The starting design is an antibody Fv that sits against a helical surface of the transcription factor IIIC gamma subunit from Nannochloropsis gaditana, using CDR-H3, all three light-chain CDRs and nearby framework. All structures and binding effects described here come from computation, not measurement.

Target sequence: MEDSNGAHGRDMEERGERLVKGATRALEQEVVYNMGRAFHQAGLLHMAVPFYQDALTIFDRYQEELRTVDGKGHVTREAAWNLVCIYREGECRELARLVVGRYLRMDRGTGIE

Starting design: VH: QVQLKESGPGLVAPSQSLSITCTVSGFSLTSYSVNWIRQPPGKGLEWLGMISTSGETDYNSALKSRLSITKDNSKSQVFLKMNSLQTDDTARYYCARLLTGGYYNRVFDYWGQGTLVTVSA VL: DIQMTQTTSSLSASLGDRVTISCRASHDIIGKLNWYQQKPDGTLKLLIYYAIFLQSGVPSRFSGSGSGTDYSLTISNLEQEDVATYFCQQNFGDTVTFGGGTKLEIK

The predicted pose of the binder on its target:
């Protein structure tokens, strides 16, 4: 027999665990993203790319955990945008389009170019 | 100067366990993750697994039940253990460092020279 | 698993030539493709990461290109030290996989 307090308590506990996991992944992502930004602003594009790619890999691997954080709570789109900028400066339009298609197309009518 | 060097037993009998040590210098194991890759003679490369800066491990799913990766940060050493060896585990075993400090990118910027392990009765 | 195919297992070229080594992924890997050189003595080094970026210390005669499922490594002005086997590797999927390698020889 499940009473409503027991089921409600387990639901709240499970939700809390998902929120902590999502916040942890978003924090890990923000750390590598900020490293990428530091190198990028210093003009060291070769050094910035792996960090932006790490940020995107965190999204690719832990997408379900990141769903518990609203879009402003994780930096996937920011990392993708900066990587697109690097690819466009290097004349790698095909790679830029792939990044846009995977990480930036989910916005309805507000896509980034 | 970044260096990695593998040290292993050379010859191991079937059904026994393999232990290989990767000794690193020029970087800290608290700052970079280390991976293990092997290459059977005349064949391609196979990723085995990794240990992160914090000590988290990830393994090739096909081999996970037989692998254990550990490290000693103070000795600058990473250890690979593989159980239940068979002759098709004969390979050159490499350790390699990730390009960045996490384990997410899996780009291997520095490699050891590799150590040959032969599994033979 | 994402399978990486290097259909050319062996390639022979002359000094000064421009050679291109191809790599195909079974799935779109979004530029998460890296190139390694293995010298005859078994030593390995990174050449190109994320499809196009040259690793520090690697000569500029090496370059990478491609997108989606099709990627290439180009070596211009071939030199004797370039005798090696070249492997592609993807880091998009959960499991890292390598191509079968392309052995380059100088005739």

Binder residues carry H: or L: for the heavy or light chain, and target residues have no prefix. Numbering is sequential along each chain, not by an antibody scheme. CDR-H3 lies over Pro50 and Asp54 and reaches Glu28 and Tyr62. CDR-L2 covers a largely nonpolar patch around Val49 and Tyr87, while CDR-L1 and CDR-L3 meet at Arg102. Each trial mutates the running best, initially this design.

Trial 1 introduces L:I30Q in CDR-L1, where the isoleucine rests against Leu98 and Arg102. With this mutation, predicted affinity falls sharply. The variant cannot be placed reliably, so loss of nonpolar packing is only a plausible cause.

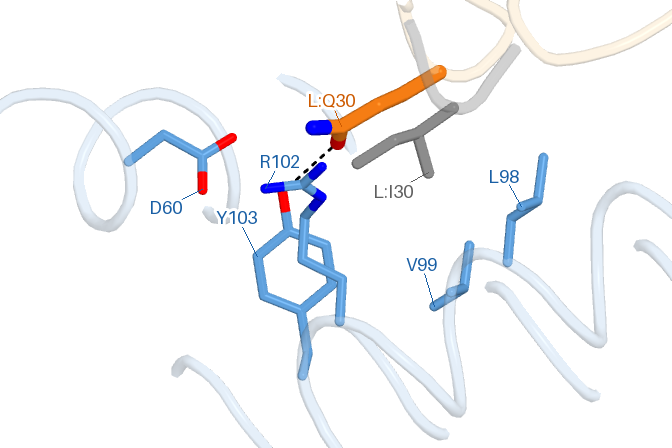
L:I30Q near Leu98 and Arg102, with the old side chain gray, the new one orange and target residues blue. Dashes in these pictures mark polar contacts in a single prediction; a bond that most other predictions lack is treated as absent in the text.

Trial 2 makes L:Y50S in CDR-L2, replacing a ring that covers Val49, Pro50 and Gln53. The modelled interaction is severely undermined. Serine hydrogen-bonds to Gln53, which probably cannot repay the lost packing, and CDR-H3 also loses hydrogen bonds to Asp54.

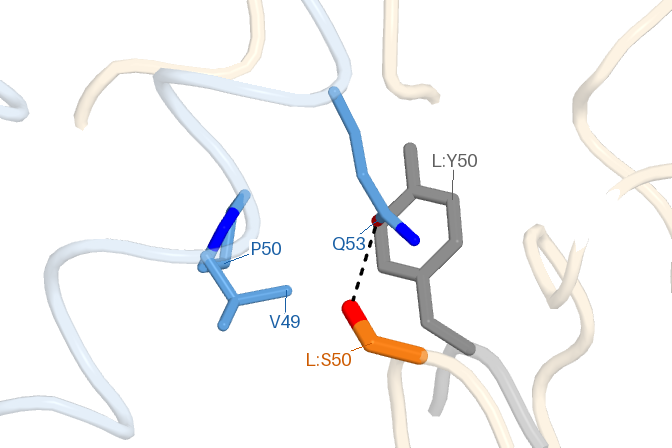
L:Y50S with Val49, Pro50 and Gln53.

Trial 3 tests L:F53Y in CDR-L2, where phenylalanine contacts His46, Val49, Ile86 and Tyr87. The variant is predicted to engage the target less strongly than the running best. Tyrosine keeps these contacts except Ile86, suggesting that its hydroxyl suits the nonpolar patch poorly.

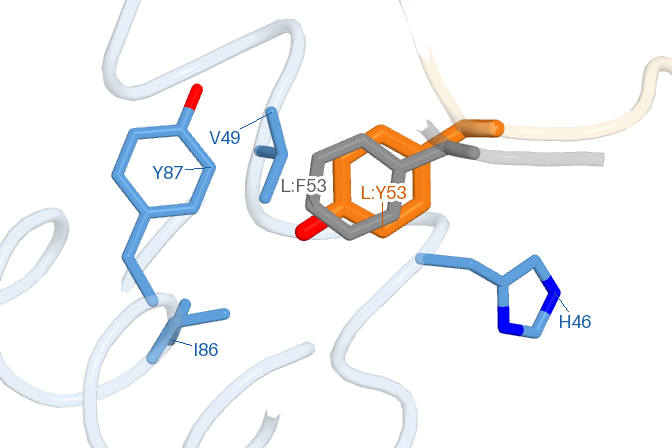
L:F53Y with His46, Val49, Ile86 and Tyr87.

Trial 4 introduces H:Y103K in CDR-H3, where the tyrosine only grazes Arg61 and Tyr62. The computed outcome is a gain in binding, and the mutation is carried forward. The lysine lies near the like-charged Arg25, so the contacts do not explain the improvement.

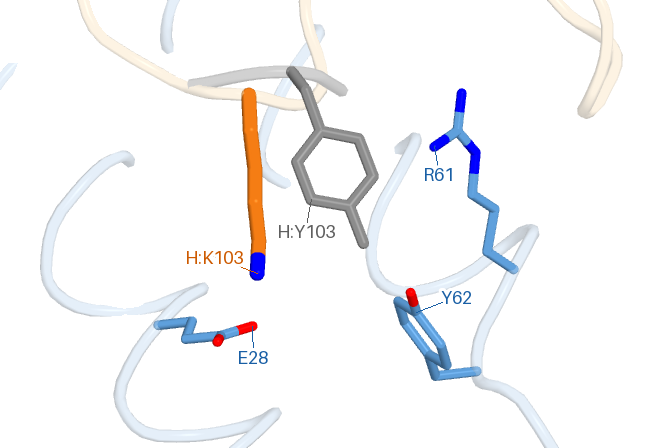
H:Y103K with Glu28, Arg61 and Tyr62.

Trial 5 makes L:Y50I, replacing a tyrosine that now lies against Val49 and Gln53. Carrying it, the binder is expected to bind far worse than the running best. No dependable pose emerges, but hydrophobicity alone seems unable to replace the flat ring.

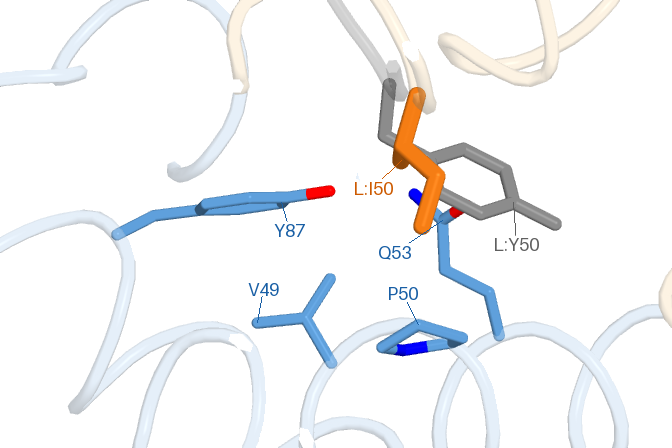
L:Y50I with Val49, Pro50, Gln53 and Tyr87.

Trial 6 applies L:F53N to the ring that touches His46, Val49, Ile86 and Tyr87. When it is present, the binder's predicted hold loosens greatly. Asparagine merely brushes Val49, and framework L:Ser67 loses contact with Leu95. A small polar group probably leaves the patch uncovered.

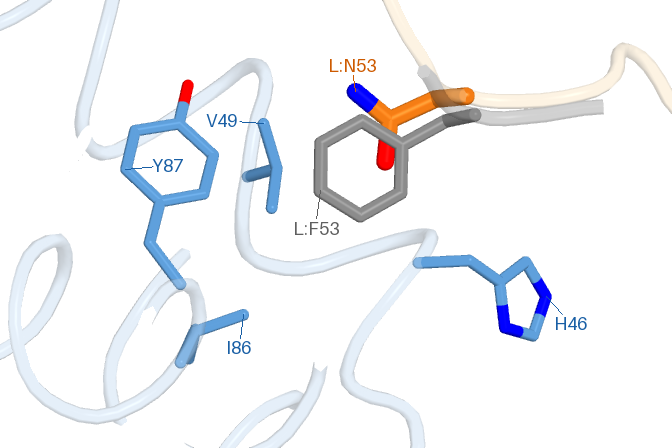
L:F53N with His46, Val49, Ile86 and Tyr87.

Trial 7 tests L:Y50N at the tyrosine over Val49 and Gln53. With this mutation, computed affinity drops steeply. The binding pose is uncertain, although serine, isoleucine and asparagine together point to a need for a broad aromatic surface.

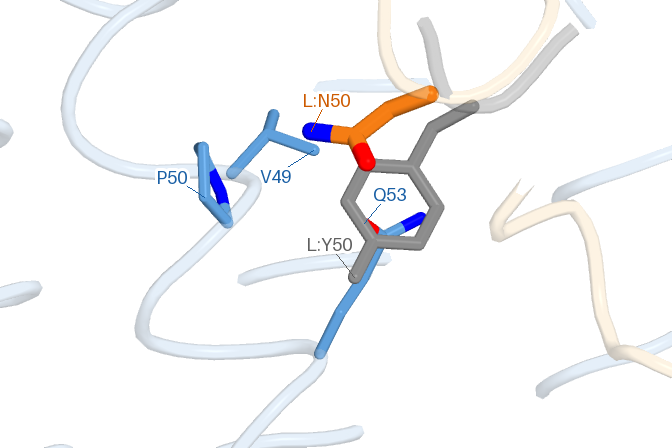
L:Y50N with Val49, Pro50 and Gln53.

Trial 8 introduces L:I30T, where isoleucine now contacts Leu98, Arg102 and Tyr103. The predicted interaction is greatly weakened. Threonine retains only Arg102, suggesting that its similar branching cannot make up for a smaller, more polar side chain.

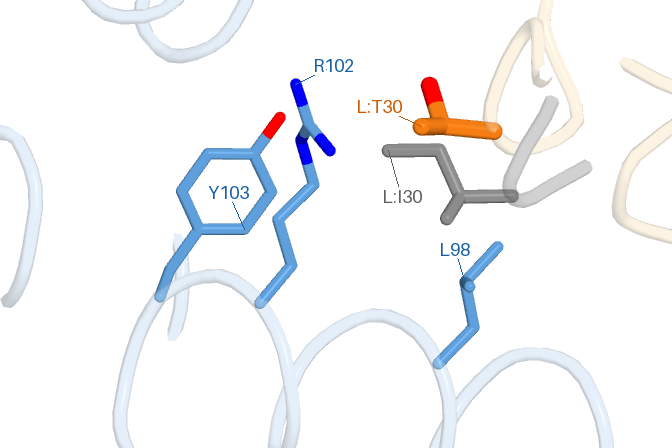
L:I30T with Leu98, Arg102 and Tyr103.

Trial 9 makes H:N105Q in CDR-H3, where asparagine rests on Asp54 and hydrogen-bonds to it through the backbone. The variant is modelled as engaging the target much less strongly than the running best. Glutamine keeps those contacts and adds Pro50, but L:Lys32 loses a hydrogen bond to Gln53. The extra length may crowd the interface.

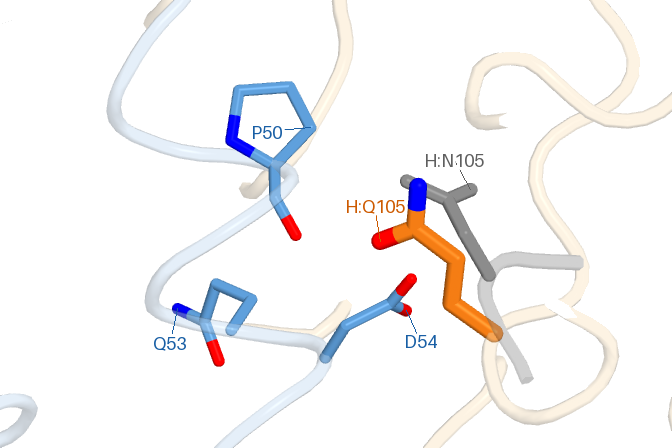
H:N105Q with Pro50, Gln53 and Asp54.

Trial 10 tests H:Y104L in CDR-H3. The tyrosine hydrogen-bonds to Arg25 and Glu28 and lies against Thr57, Ile58 and Tyr62. Relative to the running best, the predicted outcome is a loss. Leucine retains Ile58 and Tyr62 but gives up Thr57 and the hydrogen bonds, which likely accounts for the cost.

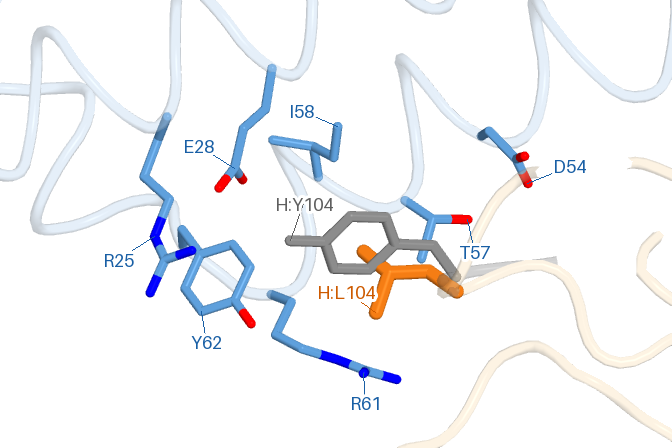
H:Y104L with Arg25, Glu28, Thr57, Ile58 and Tyr62.

Trial 11 applies H:L99T to the CDR-H3 leucine that leans on Pro50. Carrying it, the binder is predicted to bind much worse than the running best. Its placement is unresolved; threonine may be too short and polar to cover the proline.

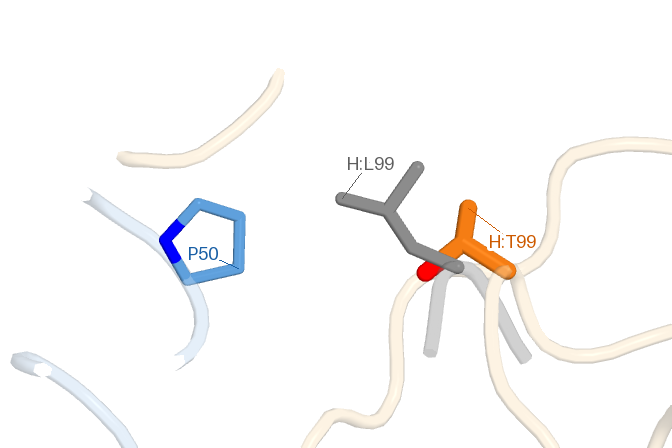
H:L99T with Pro50.

Trial 12 introduces L:F92Q in CDR-L3, where the ring lies against Arg102. With it present, the modelled hold on the target loosens. Glutamine hydrogen-bonds to Asp60 instead, and among other shifts H:Leu99 leaves Pro50. The new bond appears to be worth less than the lost packing.

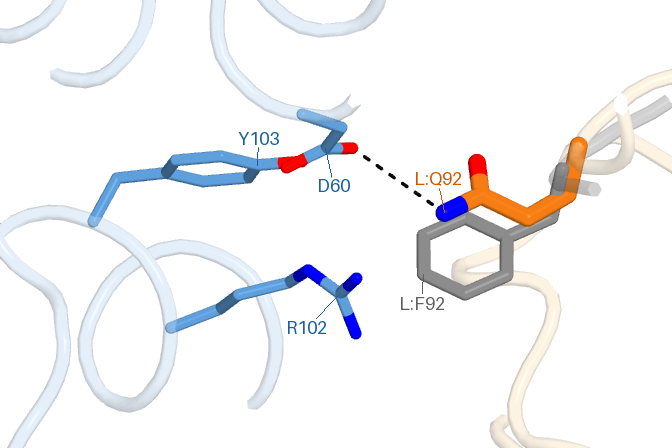
L:F92Q with Asp60, Arg102 and Tyr103.

Trial 13 makes H:R106E in CDR-H3, reversing a positive charge close to Arg61. With this mutation, predicted affinity falls. Glutamate does form a salt bridge with Arg61, but L:Lys32 loses its bond to Gln53 and L:Phe53 leaves Ile86, which may outweigh the pairing.

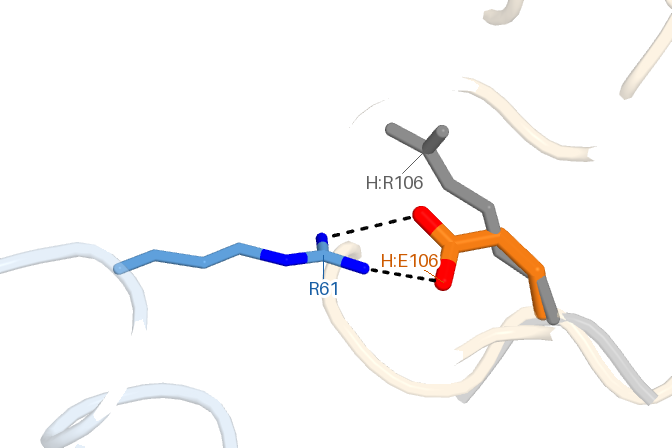
H:R106E with Arg61.

Trial 14 tests H:N105Y at the asparagine that contacts Asp54 and bonds to it through the backbone. The computed interaction is badly undermined. No reliable pose is available, but the result fits limited room at this position, as with glutamine.

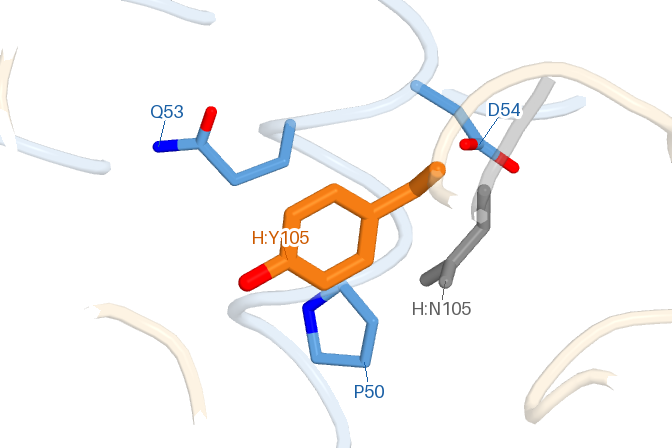
H:N105Y with Pro50, Gln53 and Asp54.

Trial 15 applies H:Y104M to the tyrosine that bonds to Arg25 and Glu28 and covers Thr57, Ile58 and Tyr62. The variant is expected to engage the target far less strongly than the running best. Methionine touches Thr57, Ile58 and Arg61 without hydrogen bonding. Its flexibility and the loss of Tyr62 may explain why it costs more than leucine.

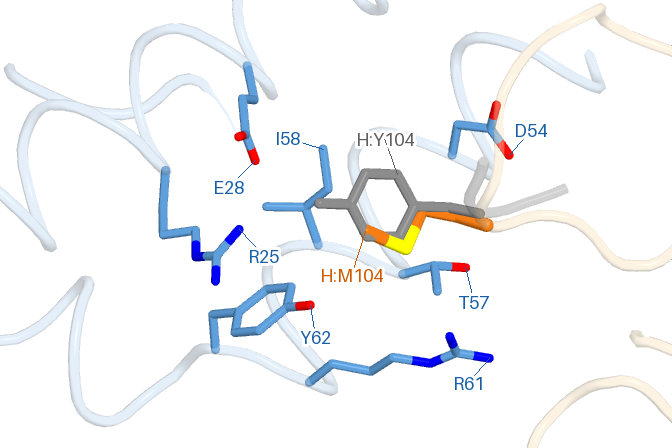
H:Y104M with Arg25, Glu28, Thr57, Ile58, Arg61 and Tyr62.

Trial 16 introduces L:K32R in CDR-L1, where lysine hydrogen-bonds to Gln53 and Thr57. The predicted binding outcome is a gain, and the mutation joins H:Y103K in the running best. Arginine keeps those bonds and adds a hydrogen bond to Tyr103 and a salt bridge with Asp60, probably because its broad guanidinium group can serve several partners at once.

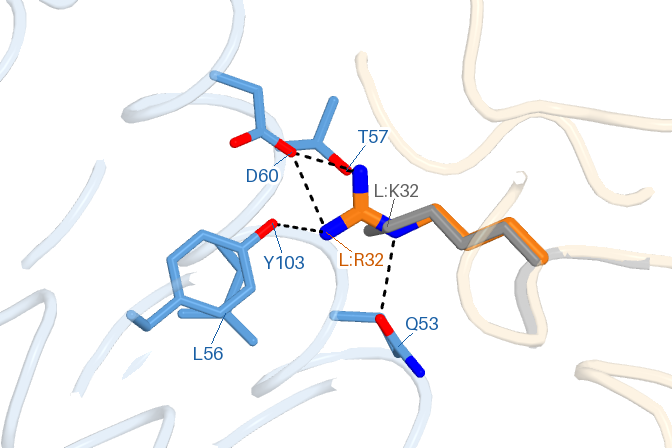
L:K32R with Gln53, Thr57, Asp60 and Tyr103.

Trial 17 makes H:N105S, replacing the asparagine that sits against Asp54 with a backbone hydrogen bond to it. Carrying it, the binder is predicted to bind better than the running best, and the mutation is kept. Serine retains the backbone bond and adds a side-chain bond to Asp54, while H:Thr100 settles against the same residue. The smaller side chain seems to allow a closer fit, although L:Ile30 leaves Arg102 and L:Asp94 loses a salt bridge with Arg61.

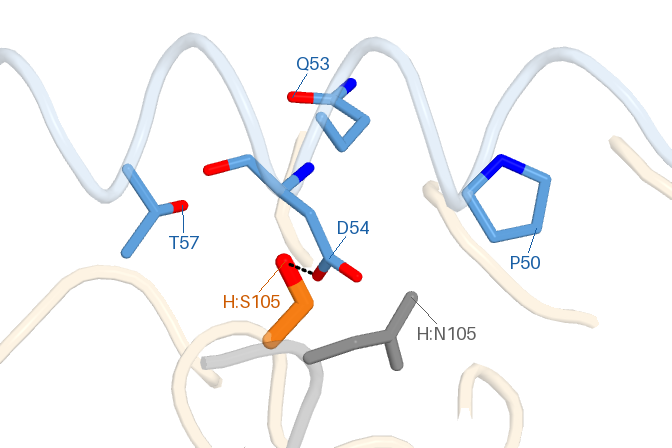
H:N105S with Pro50, Gln53, Asp54 and Thr57.

The overall best design combines H:Y103K, H:N105S and L:K32R. It is predicted to bind far better than the starting design, and its interface is modelled with confidence.

Final design: VH: QVQLKESGPGLVAPSQSLSITCTVSGFSLTSYSVNWIRQPPGKGLEWLGMISTSGETDYNSALKSRLSITKDNSKSQVFLKMNSLQTDDTARYYCARLLTGGKYSRVFDYWGQGTLVTVSA VL: DIQMTQTTSSLSASLGDRVTISCRASHDIIGRLNWYQQKPDGTLKLLIYYAIFLQSGVPSRFSGSGSGTDYSLTISNLEQEDVATYFCQQNFGDTVTFGGGTKLEIK

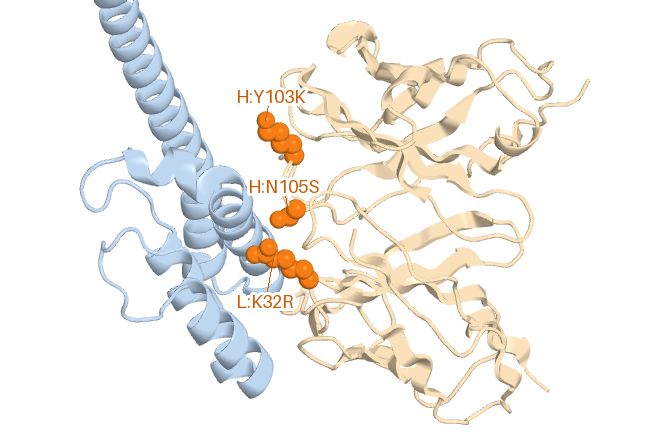
The whole final complex, with the target pale blue, the binder pale orange and the side chains that differ from the start as orange spheres.

Against this target, the predictions favor a binder that keeps its aromatic and aliphatic packing. That means tyrosine at L:50 over Val49, Pro50 and Gln53, phenylalanine at L:53 against His46, Val49 and Tyr87, and phenylalanine at L:92 on Arg102, together with nonpolar L:Ile30 on Leu98 and H:Leu99 on Pro50. At H:104 they favor tyrosine, which both covers the surface around Ile58 and hydrogen-bonds to Glu28.

Among polar positions, they favor a small hydrogen-bond donor at H:105 facing Asp54 and arginine at L:32 reaching Gln53, Asp60 and Tyr103. Lysine is preferred to tyrosine at H:103 for reasons the contacts leave open. The predictions argue against enlarging H:105, trading packed side chains for more polar ones, and assuming that a new hydrogen bond or salt bridge, as at L:92 or H:106, will by itself strengthen binding.